# Reshaping a nanobody against a bacterial GIY-YIG protein

The target was a bacterial GIY-YIG domain-containing protein, possibly a single domain of it. The site spanned helices, strands and loops, mixing charged and polar side chains with aromatic and aliphatic ones.

Target sequence: MRRYTYYIYILASPSGTLYIGVTNHLRRRVWQHKMKLIEGFTKKYNCTRLVYYEEFHDINEAIRREKQLKNWSRKKKEILIAQMNSEWIDIAQDIWPVR

Starting nanobody (VHH): QVQLVESGGGLVQPGGSLRLSCVASGFSLSSPRGFVMGWFRQAPGKEREGLSRININIDGFTSYSDSVKGRFTISRDNAKNTVYLQMNSLKPEDTAVYYCARSKIGSWGDENYNYWGQGTQVTVSS

Predicted starting complex, target first:
Amino acid sequence: MRRYTYYIYILASPSGTLYIGVTNHLRRRVWQHKMKLIEGFTKKYNCTRLVYYEEFHDINEAIRREKQLKNWSRKKKEILIAQMNSEWIDIAQDIWPVR
Amino acid sequence: QVQLVESGGGLVQPGGSLRLSCVASGFSLSSPRGFVMGWFRQAPGKEREGLSRININIDGFTSYSDSVKGRFTISRDNAKNTVYLQMNSLKPEDTAVYYCARSKIGSWGDENYNYWGQGTQVTVSS
């Protein structure tokens, strides 16, 4: 049986609006958001900066985490992000071969 | 220097329980910077399988693979700088070498577990 990798991820707009999503193709999904190829919230609010993600072995665990994070306060999400990305830099470069 | 040392493996009958320990040195589970720790296993002739992970951050989120969910529990004791894997309802197919691992600090869940323990053998047989 094949094993797949799943991700939850958090995108930020320049003004700090946050979007939380789940995907099995983190690199492709982030690229699609950056190119505004996905209709909806992230296109409307320009949420294209990848500020955080987590990896999972099980889609149901990823969905459970996504739901949990969506129910968190803004401040709690900020603290989570800051522990691994205190300057809120776009960490998409860590998932793309750049340089 | 980062080290991870697993212990608690051994021979157990089907249906039995074991608790594995992963003692960390060279870094702290109370770190202000976040990282991930996980448990993996590898049976002879099979690929290494991820079993569980725990965020070492303010929320301590845990997750599990389908193969162990409901039977295995990951936990930590920051005072002892130790991560645990409680294994209940063990089956012969759980026989493997079990490894503890830690991600790079600042690594973003891409399975770059760059520190690994030596492994501890678990054998489930009558």

Residues are numbered sequentially along each chain, without an antibody numbering scheme, and CDR1, CDR2 and CDR3 are the binder's variable loops. Each mutant was compared with the template, meaning the best design up to that point. All structures, and all judgments of whether binding rose, fell or held, were computed rather than measured.

## 1. Lys104→Ser

When Lys104→Ser was applied in CDR3, binding was predicted to stay about the same. A long, positive side chain became a short, neutral one, but neither version could be placed reliably on the target. The starting design remained the template.

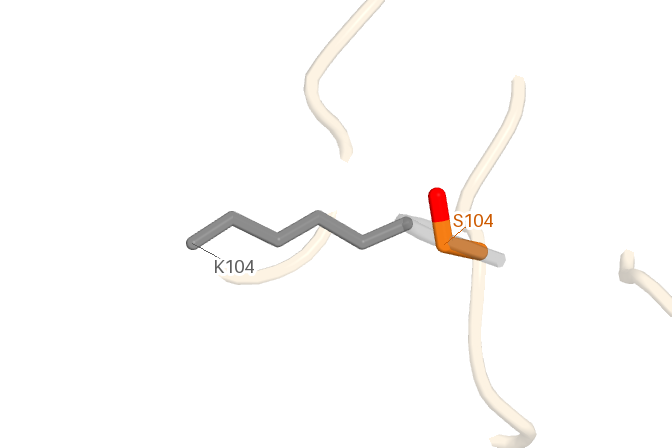
Lys104→Ser is shown alone, with the old side chain gray and the new one orange; target residues, wherever drawn in close-ups, are blue. Dashes in these pictures mark polar contacts in a single prediction; the text goes by what most predictions agree on, which may be fewer bonds.

## 2. Ile58→Val, Lys104→Ser, Gly106→Ala and Trp108→Phe

With Ile58→Val in CDR2 and Lys104→Ser, Gly106→Ala and Trp108→Phe in CDR3, binding was expected to be better, and this mutant became the template.

A defined interface appeared. Val58 lay against the target's helical Ile79 and Leu80, and its backbone hydrogen-bonded to target Gln83, while Ser104 grazed target Met84. Ala106 rested on target Glu54 and formed a backbone-to-backbone hydrogen bond with target Glu55, as neighboring strands do. Phe108 also bonded to that glutamate through its backbone and leaned on target Phe56 and His57. This comparison could not divide the credit among the substitutions.

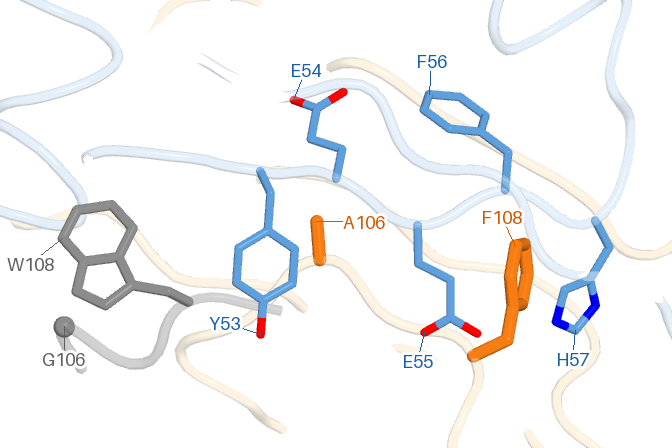
Trp108→Phe and Gly106→Ala beside target Tyr53 to His57, with the old binder laid onto the new pose.

## 3. Asp59→Trp

Asp59→Trp in CDR2 was predicted to impair binding severely, so the template stood. Asp59 had formed a salt bridge with target Arg65 and rested against target Trp72, whereas the mutant had no reliable placement. Losing the charge pair and adding a bulky ring could both have contributed.

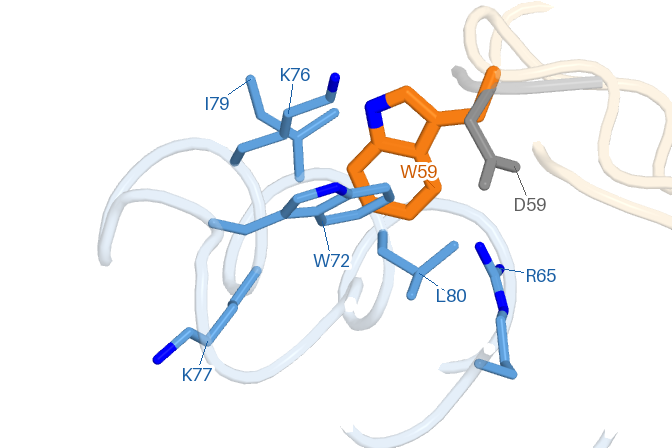
Asp59→Trp, overlaid on the template's pose near target Arg65, Trp72 and Lys76.

## 4. Pro32→Leu, Asn55→Asp, Asn57→Tyr and Phe108→Glu

The mutant carrying Pro32→Leu in CDR1, Asn55→Asp and Asn57→Tyr in CDR2, and Phe108→Glu in CDR3 was modelled to associate far less readily than the template, and was dropped.

In the template, the Pro32 backbone bonded to target Gln83, Asn55 bonded to target Glu54 and touched target Met84, and Asn57 skimmed target Leu80 and Gln83. Phe108 lay against target Phe56 and His57. No dependable complex remained. New negative charges near the target's Glu54 and Glu55 were one plausible cause.

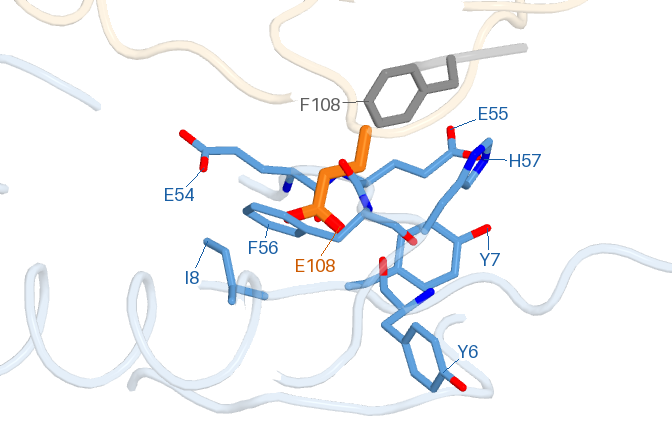
Phe108→Glu, overlaid on the template's pose near target Glu54, Glu55, Phe56 and His57.

## 5. Gly34→Ile

With Gly34→Ile in CDR1, the predicted interaction suffered, and the template was kept. Gly34 had shared a backbone-to-backbone hydrogen bond with target Gln83, but the mutant's position was uncertain. So close an approach may have left too little room for a large, branched side chain.

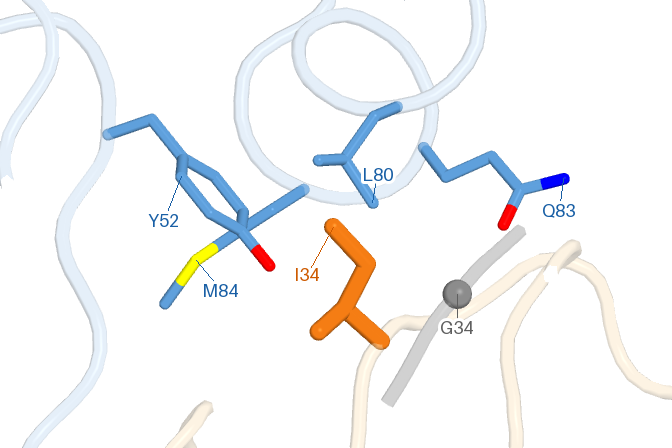
Gly34→Ile near target Tyr52, Leu80, Gln83 and Met84.

## 6. Asn57→Ser, Phe61→Glu and Phe108→Gly

Once Asn57→Ser and Phe61→Glu were introduced into CDR2 and Phe108→Gly into CDR3, computed binding weakened greatly. The mutant lacked a credible placement and was discarded.

Asn57 had only brushed the target, but Phe61 had pressed against target Phe56 and Arg65, and Phe108 against target Phe56 and His57. Removing both rings probably stripped away much of that packing, although their effects were not separated.

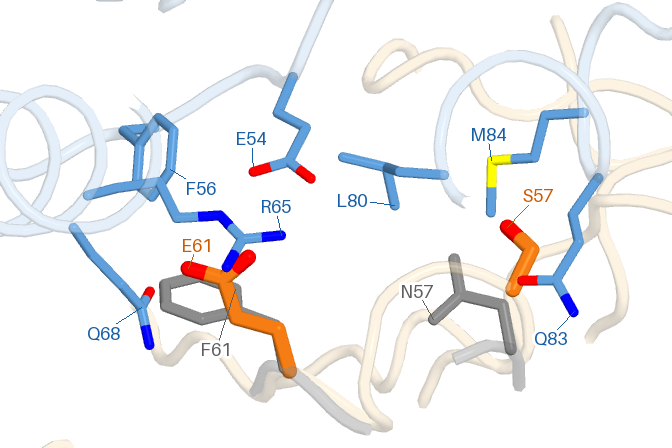
Phe61→Glu and Asn57→Ser, overlaid on the template's pose near target Phe56, Arg65, Leu80 and Gln83.

## 7. Gly34→Ala

When Gly34→Ala was applied in CDR1, contact with the target was predicted to strengthen, and the mutant became the template.

Ala34 rested on target Gln83 in place of glycine's backbone bond. In CDR3, Ser104 gained a backbone hydrogen bond to the same glutamine, and Ile105 settled against target Met84. A methyl group apparently fitted where isoleucine had been too large.

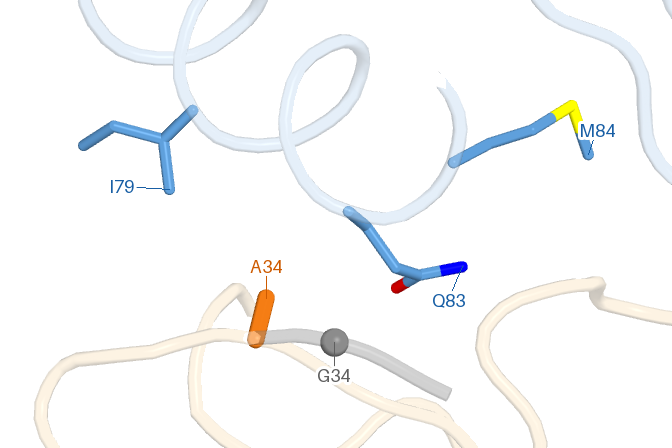
Gly34→Ala beside target Ile79, Gln83 and Met84.

## 8. Ser31→Thr

With Ser31→Thr in CDR1, binding was expected to be far poorer, and serine stayed. Ser31 had no consistent contact with the target, yet one added methyl group left the binder without a reliable placement. The contacts did not explain this result.

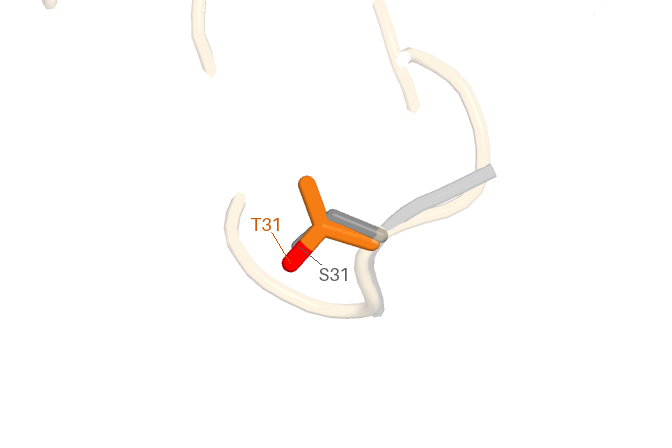
Ser31→Thr, overlaid on the template's pose, with no target residue close enough to draw.

## 9. Val58→Ile

Val58→Ile, which restored the original CDR2 residue, was predicted to impair binding sharply and was not kept. Val58 had nestled among target Trp72, Lys76 and Leu80, while isoleucine gave no well-defined complex. This largely nonpolar patch seemed to lack room for an extra carbon, suggesting that valine had contributed to the gain in mutant 2.

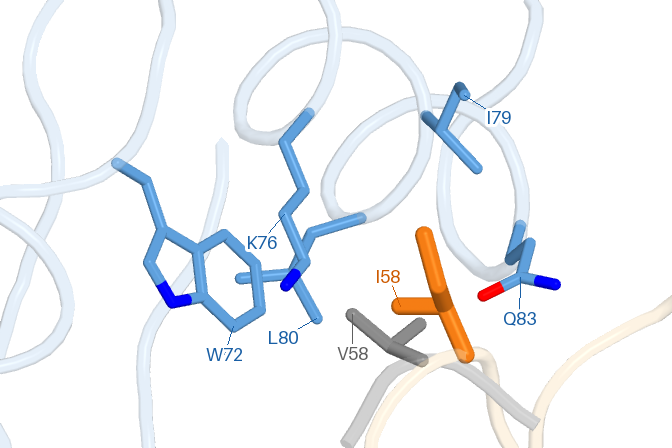
Val58→Ile among target Trp72, Lys76, Ile79 and Leu80.

## 10. Val36→Gln, Asn55→Leu and Val58→Phe

The mutant combining Val36→Gln in CDR1 with Asn55→Leu and Val58→Phe in CDR2 was modelled to associate far less readily, leaving the template unchanged.

Val36 had grazed target Gln83, and Asn55 had hydrogen-bonded to target Glu54. Leucine's side chain could not make that bond, and phenylalanine added bulk where even isoleucine had fared badly. Any of the three might explain why the mutant could not be positioned with confidence.

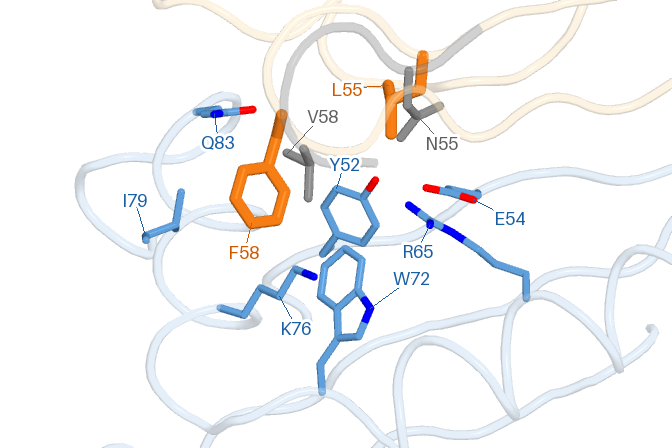
Val58→Phe and Asn55→Leu near target Glu54, Trp72, Lys76 and Ile79.

## 11. Asn57→Gly, Gly109→Asn and Asn112→Asp

With Asn57→Gly in CDR2 and Gly109→Asn and Asn112→Asp in CDR3, the predicted interaction benefited, and all three entered the template.

Binder positions 57 and 112 had no lasting target contact before or after, and position 109 still only brushed target Glu55. Nearby, Ser107 exchanged its hydrogen bond to that glutamate for packing, Val58 lost contact with target Leu80, and Phe108 lost contact with target Phe56. These shifts offered no clear reason for the gain.

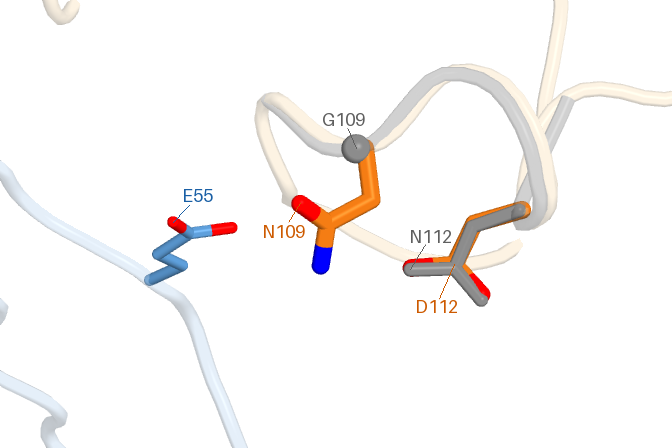
Gly109→Asn and Asn112→Asp, shown with target Glu55.

## 12. Ile105→Tyr and Ala106→Leu

Once Ile105→Tyr and Ala106→Leu were introduced into CDR3, computed binding fell steeply, and neither was retained. Ile105 had lain against target Tyr53 and Met84, while Ala106 touched target Glu54 and paired with the backbone of target Glu55. The mutant had no trustworthy placement, perhaps because the larger side chains held the loop away from the target's strand.

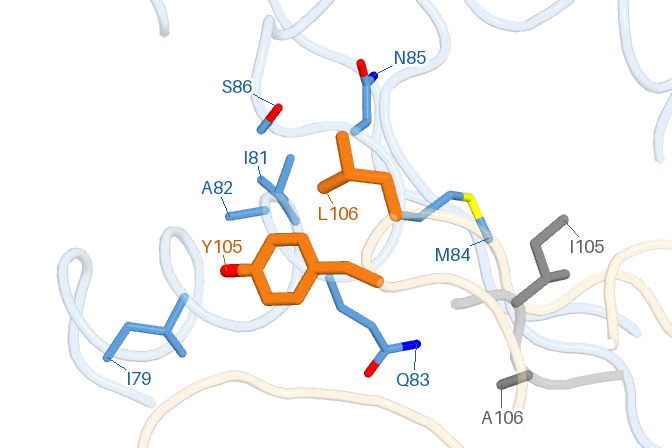
Ala106→Leu and Ile105→Tyr, overlaid on the template's pose near target Gln83, Met84 and Asn85.

## 13. Val36→Gln, Ile105→Thr and Ser107→Asn

When Val36→Gln was applied in CDR1 with Ile105→Thr and Ser107→Asn in CDR3, contact was predicted to weaken greatly, so the template stood.

Val36 had lightly touched target Gln83, and Ser107 had rested on target Glu55. Smaller, more polar threonine may have been a poor replacement for Ile105 against target Tyr53 and Met84. With no reliable complex and three simultaneous changes, the cause remained open.

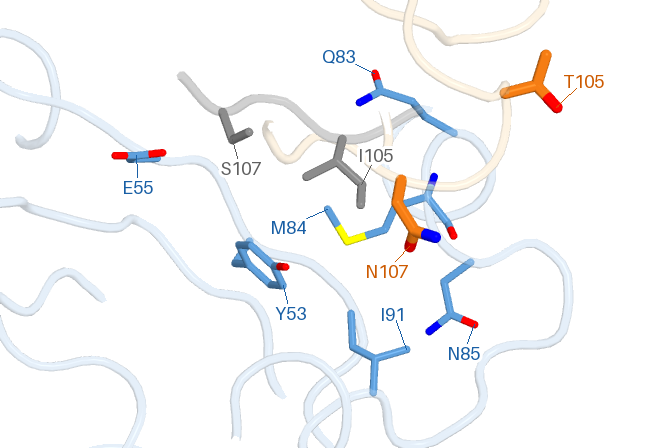
Ser107→Asn and Ile105→Thr, overlaid on the template's pose near target Tyr53, Glu55 and Met84.

## 14. Phe108→Trp

With Phe108→Trp, a return to the original CDR3 residue, binding was expected to be much poorer, and phenylalanine stayed. Phe108 had bonded through its backbone to target Glu55 and lain against that residue and target His57. Tryptophan left the complex unresolved. Being aromatic was evidently not enough, and the larger double ring may not have fitted.

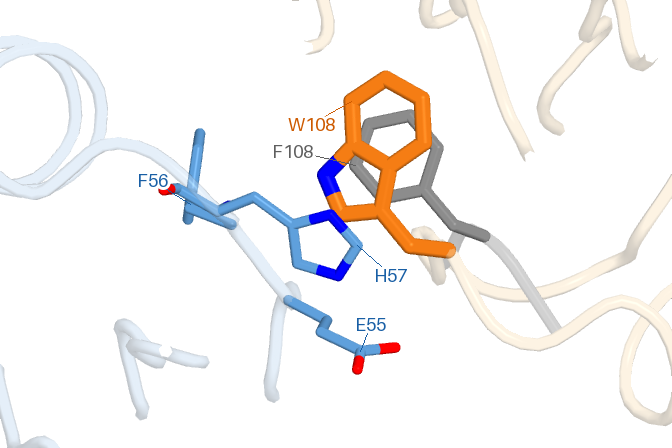
Phe108→Trp beside target Glu55, Phe56 and His57.

## 15. Ser104→Thr and Asp110→Pro

Ser104→Thr and Asp110→Pro, both in CDR3, were predicted to improve binding and were carried forward.

Thr104 kept the backbone hydrogen bond to target Gln83 and added packing against it, plausibly through its extra methyl group. Position 110 made no persistent contact in either form, though proline could have stiffened the loop or helped by removing a negative charge. Neither substitution was tested alone.

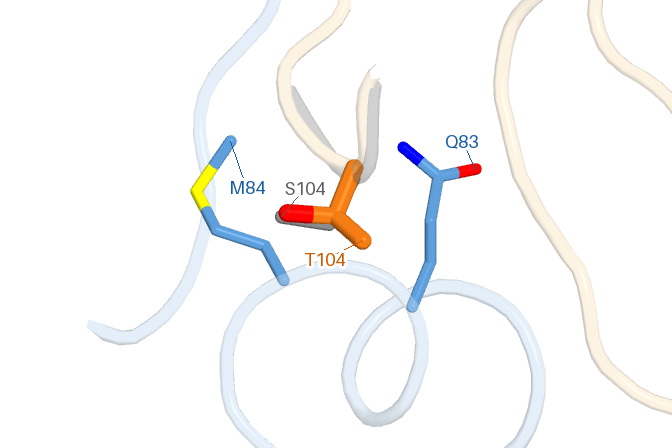
Ser104→Thr beside target Gln83 and Met84.

## 16. Asn55→Asp

The CDR2 mutant Asn55→Asp was modelled to associate far less readily than the template and was set aside. Asn55 had hydrogen-bonded to target Glu54, but aspartate gave no dependable placement. The two side chains are nearly identical in shape, so the likely cause was the exchange of a hydrogen-bond donor for a negative charge beside a glutamate.

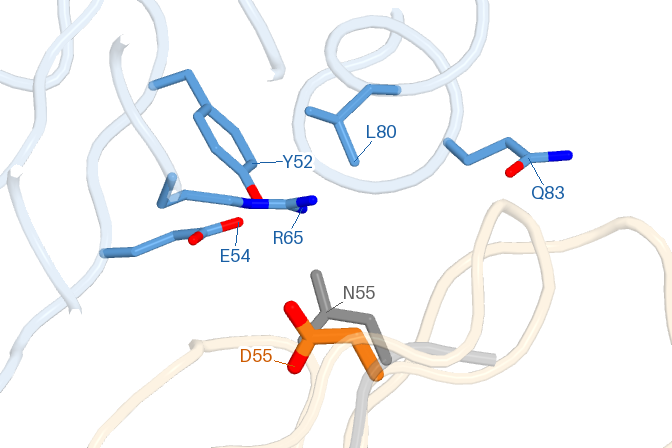
Asn55→Asp near target Tyr52, Glu54, Arg65 and Gln83.

## 17. Asn55→Gln

With Asn55→Gln at the same position, the computed interaction benefited, and this mutant became the template. Gln55 hydrogen-bonded to target Gln83 instead of target Glu54, and the backbone of binder Phe35 gained a bond to the same target glutamine. The extra methylene apparently let a neutral amide reach a different partner.

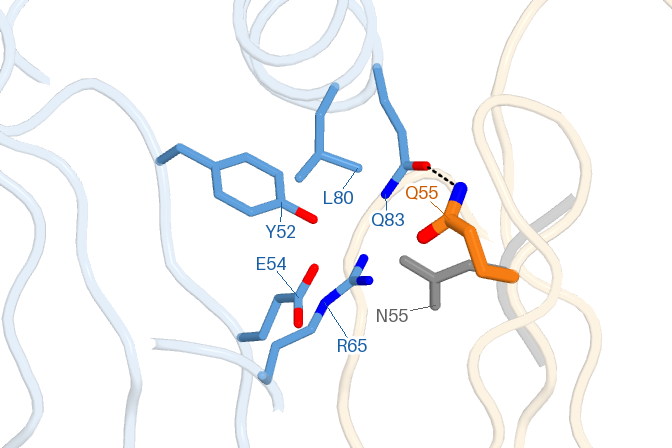
Asn55→Gln near target Tyr52, Glu54, Arg65 and Gln83.

## 18. Gln55→Tyr, Val58→Tyr and Ser107→Tyr

Once Gln55→Tyr and Val58→Tyr were introduced into CDR2 and Ser107→Tyr into CDR3, predicted binding weakened drastically, and the template was kept.

Gln55 had bonded to target Gln83, Val58 had sat among target Trp72, Lys76 and Ile79, and Ser107 had touched target Glu55. No convincing complex emerged. Crowding seemed likely, particularly as other enlargements at binder position 58 had also fared badly.

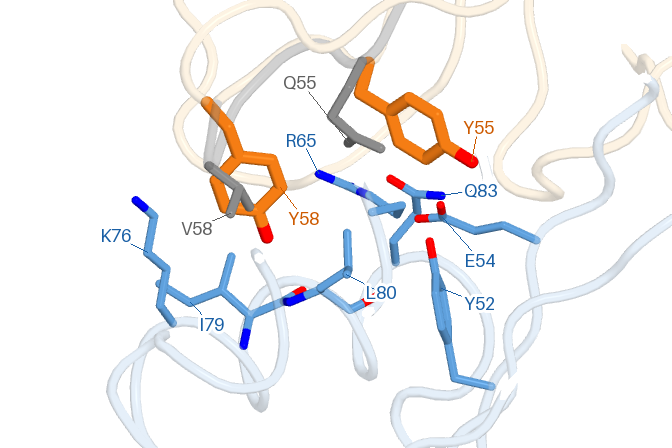
Val58→Tyr and Gln55→Tyr, overlaid on the template's pose near target Glu54, Lys76, Ile79 and Gln83.

## 19. Val36→Ile

When Val36→Ile was applied in CDR1, binding was predicted to remain about the same, and the template kept valine. Ile36 rested against target Gln83, which valine had only grazed. Binder Asp66 gained packing and a backbone hydrogen bond with target His57, while Phe108 lost its packing on target Glu55. The rearranged contacts brought no evident net advantage.

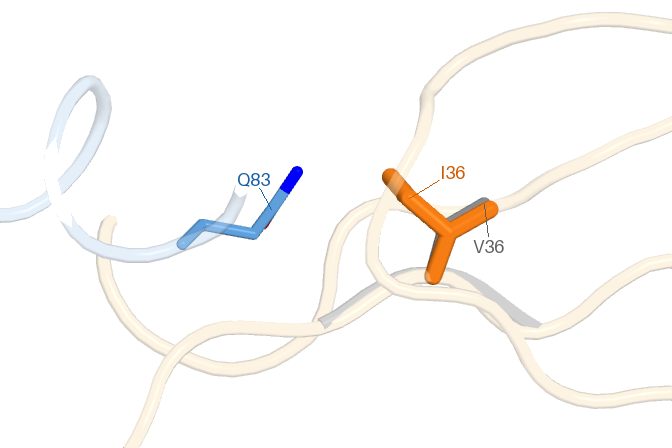
Val36→Ile beside target Gln83.

## The final design

Mutant 17 was the best overall, with a confidently modelled interface and far better predicted binding than the start. It carried Gly34→Ala, Asn55→Gln, Asn57→Gly, Ile58→Val, Lys104→Thr, Gly106→Ala, Trp108→Phe, Gly109→Asn, Asp110→Pro and Asn112→Asp.

Final sequence: QVQLVESGGGLVQPGGSLRLSCVASGFSLSSPRAFVMGWFRQAPGKEREGLSRIQIGVDGFTSYSDSVKGRFTISRDNAKNTVYLQMNSLKPEDTAVYYCARSTIASFNPEDYNYWGQGTQVTVSS

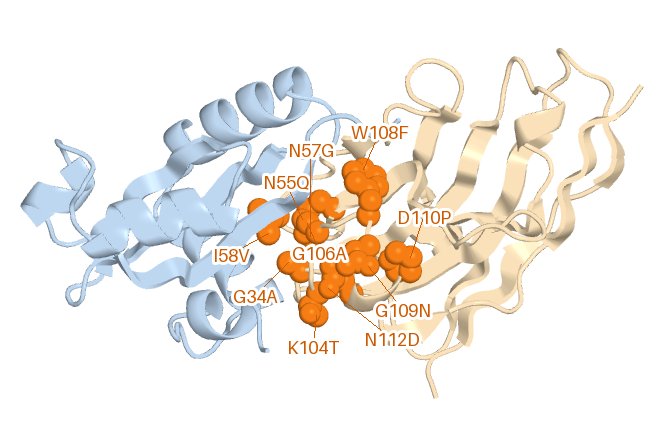
The whole final complex, with the target pale blue, the binder pale orange and side chains that differ from the start as orange spheres.

## What this target wants from a binder

The predictions favored a CDR3 lying along target Tyr53 to His57, with the backbones of binder Ala106 and Phe108 bonded to target Glu55. The preferred side chains were hydrophobic isoleucine at 105, small residues at 106 and 107, and phenylalanine at 108, although positions 105 to 107 were varied only in combinations.

Target Gln83 was a second anchor, surrounded by binder Ala34, Gln55, Thr104 and the Phe35 backbone. Here the models preferred a methyl group at binder position 34 and a neutral amide at 55, ideally glutamine.

Elsewhere in CDR2, they favored compact Val58 against target Trp72, Lys76 and Ile79, acidic Asp59 opposite target Arg65, and aromatic Phe61 against target Phe56, Arg65 and Gln68. Residues that were never varied completed the interface. Binder Arg53 bonded to the backbone of target Glu55, framework Ser63 and Tyr64 bonded to target Glu61, and framework Lys69 formed salt bridges with target Asp58 and Glu61.

The predictions argued against a negative charge at binder position 55, tryptophan at 59 or 108, isoleucine at 34, anything larger than valine at 58, and removing the rings at 61 and 108 together. They also favored serine over threonine at 31, for reasons the contacts did not reveal.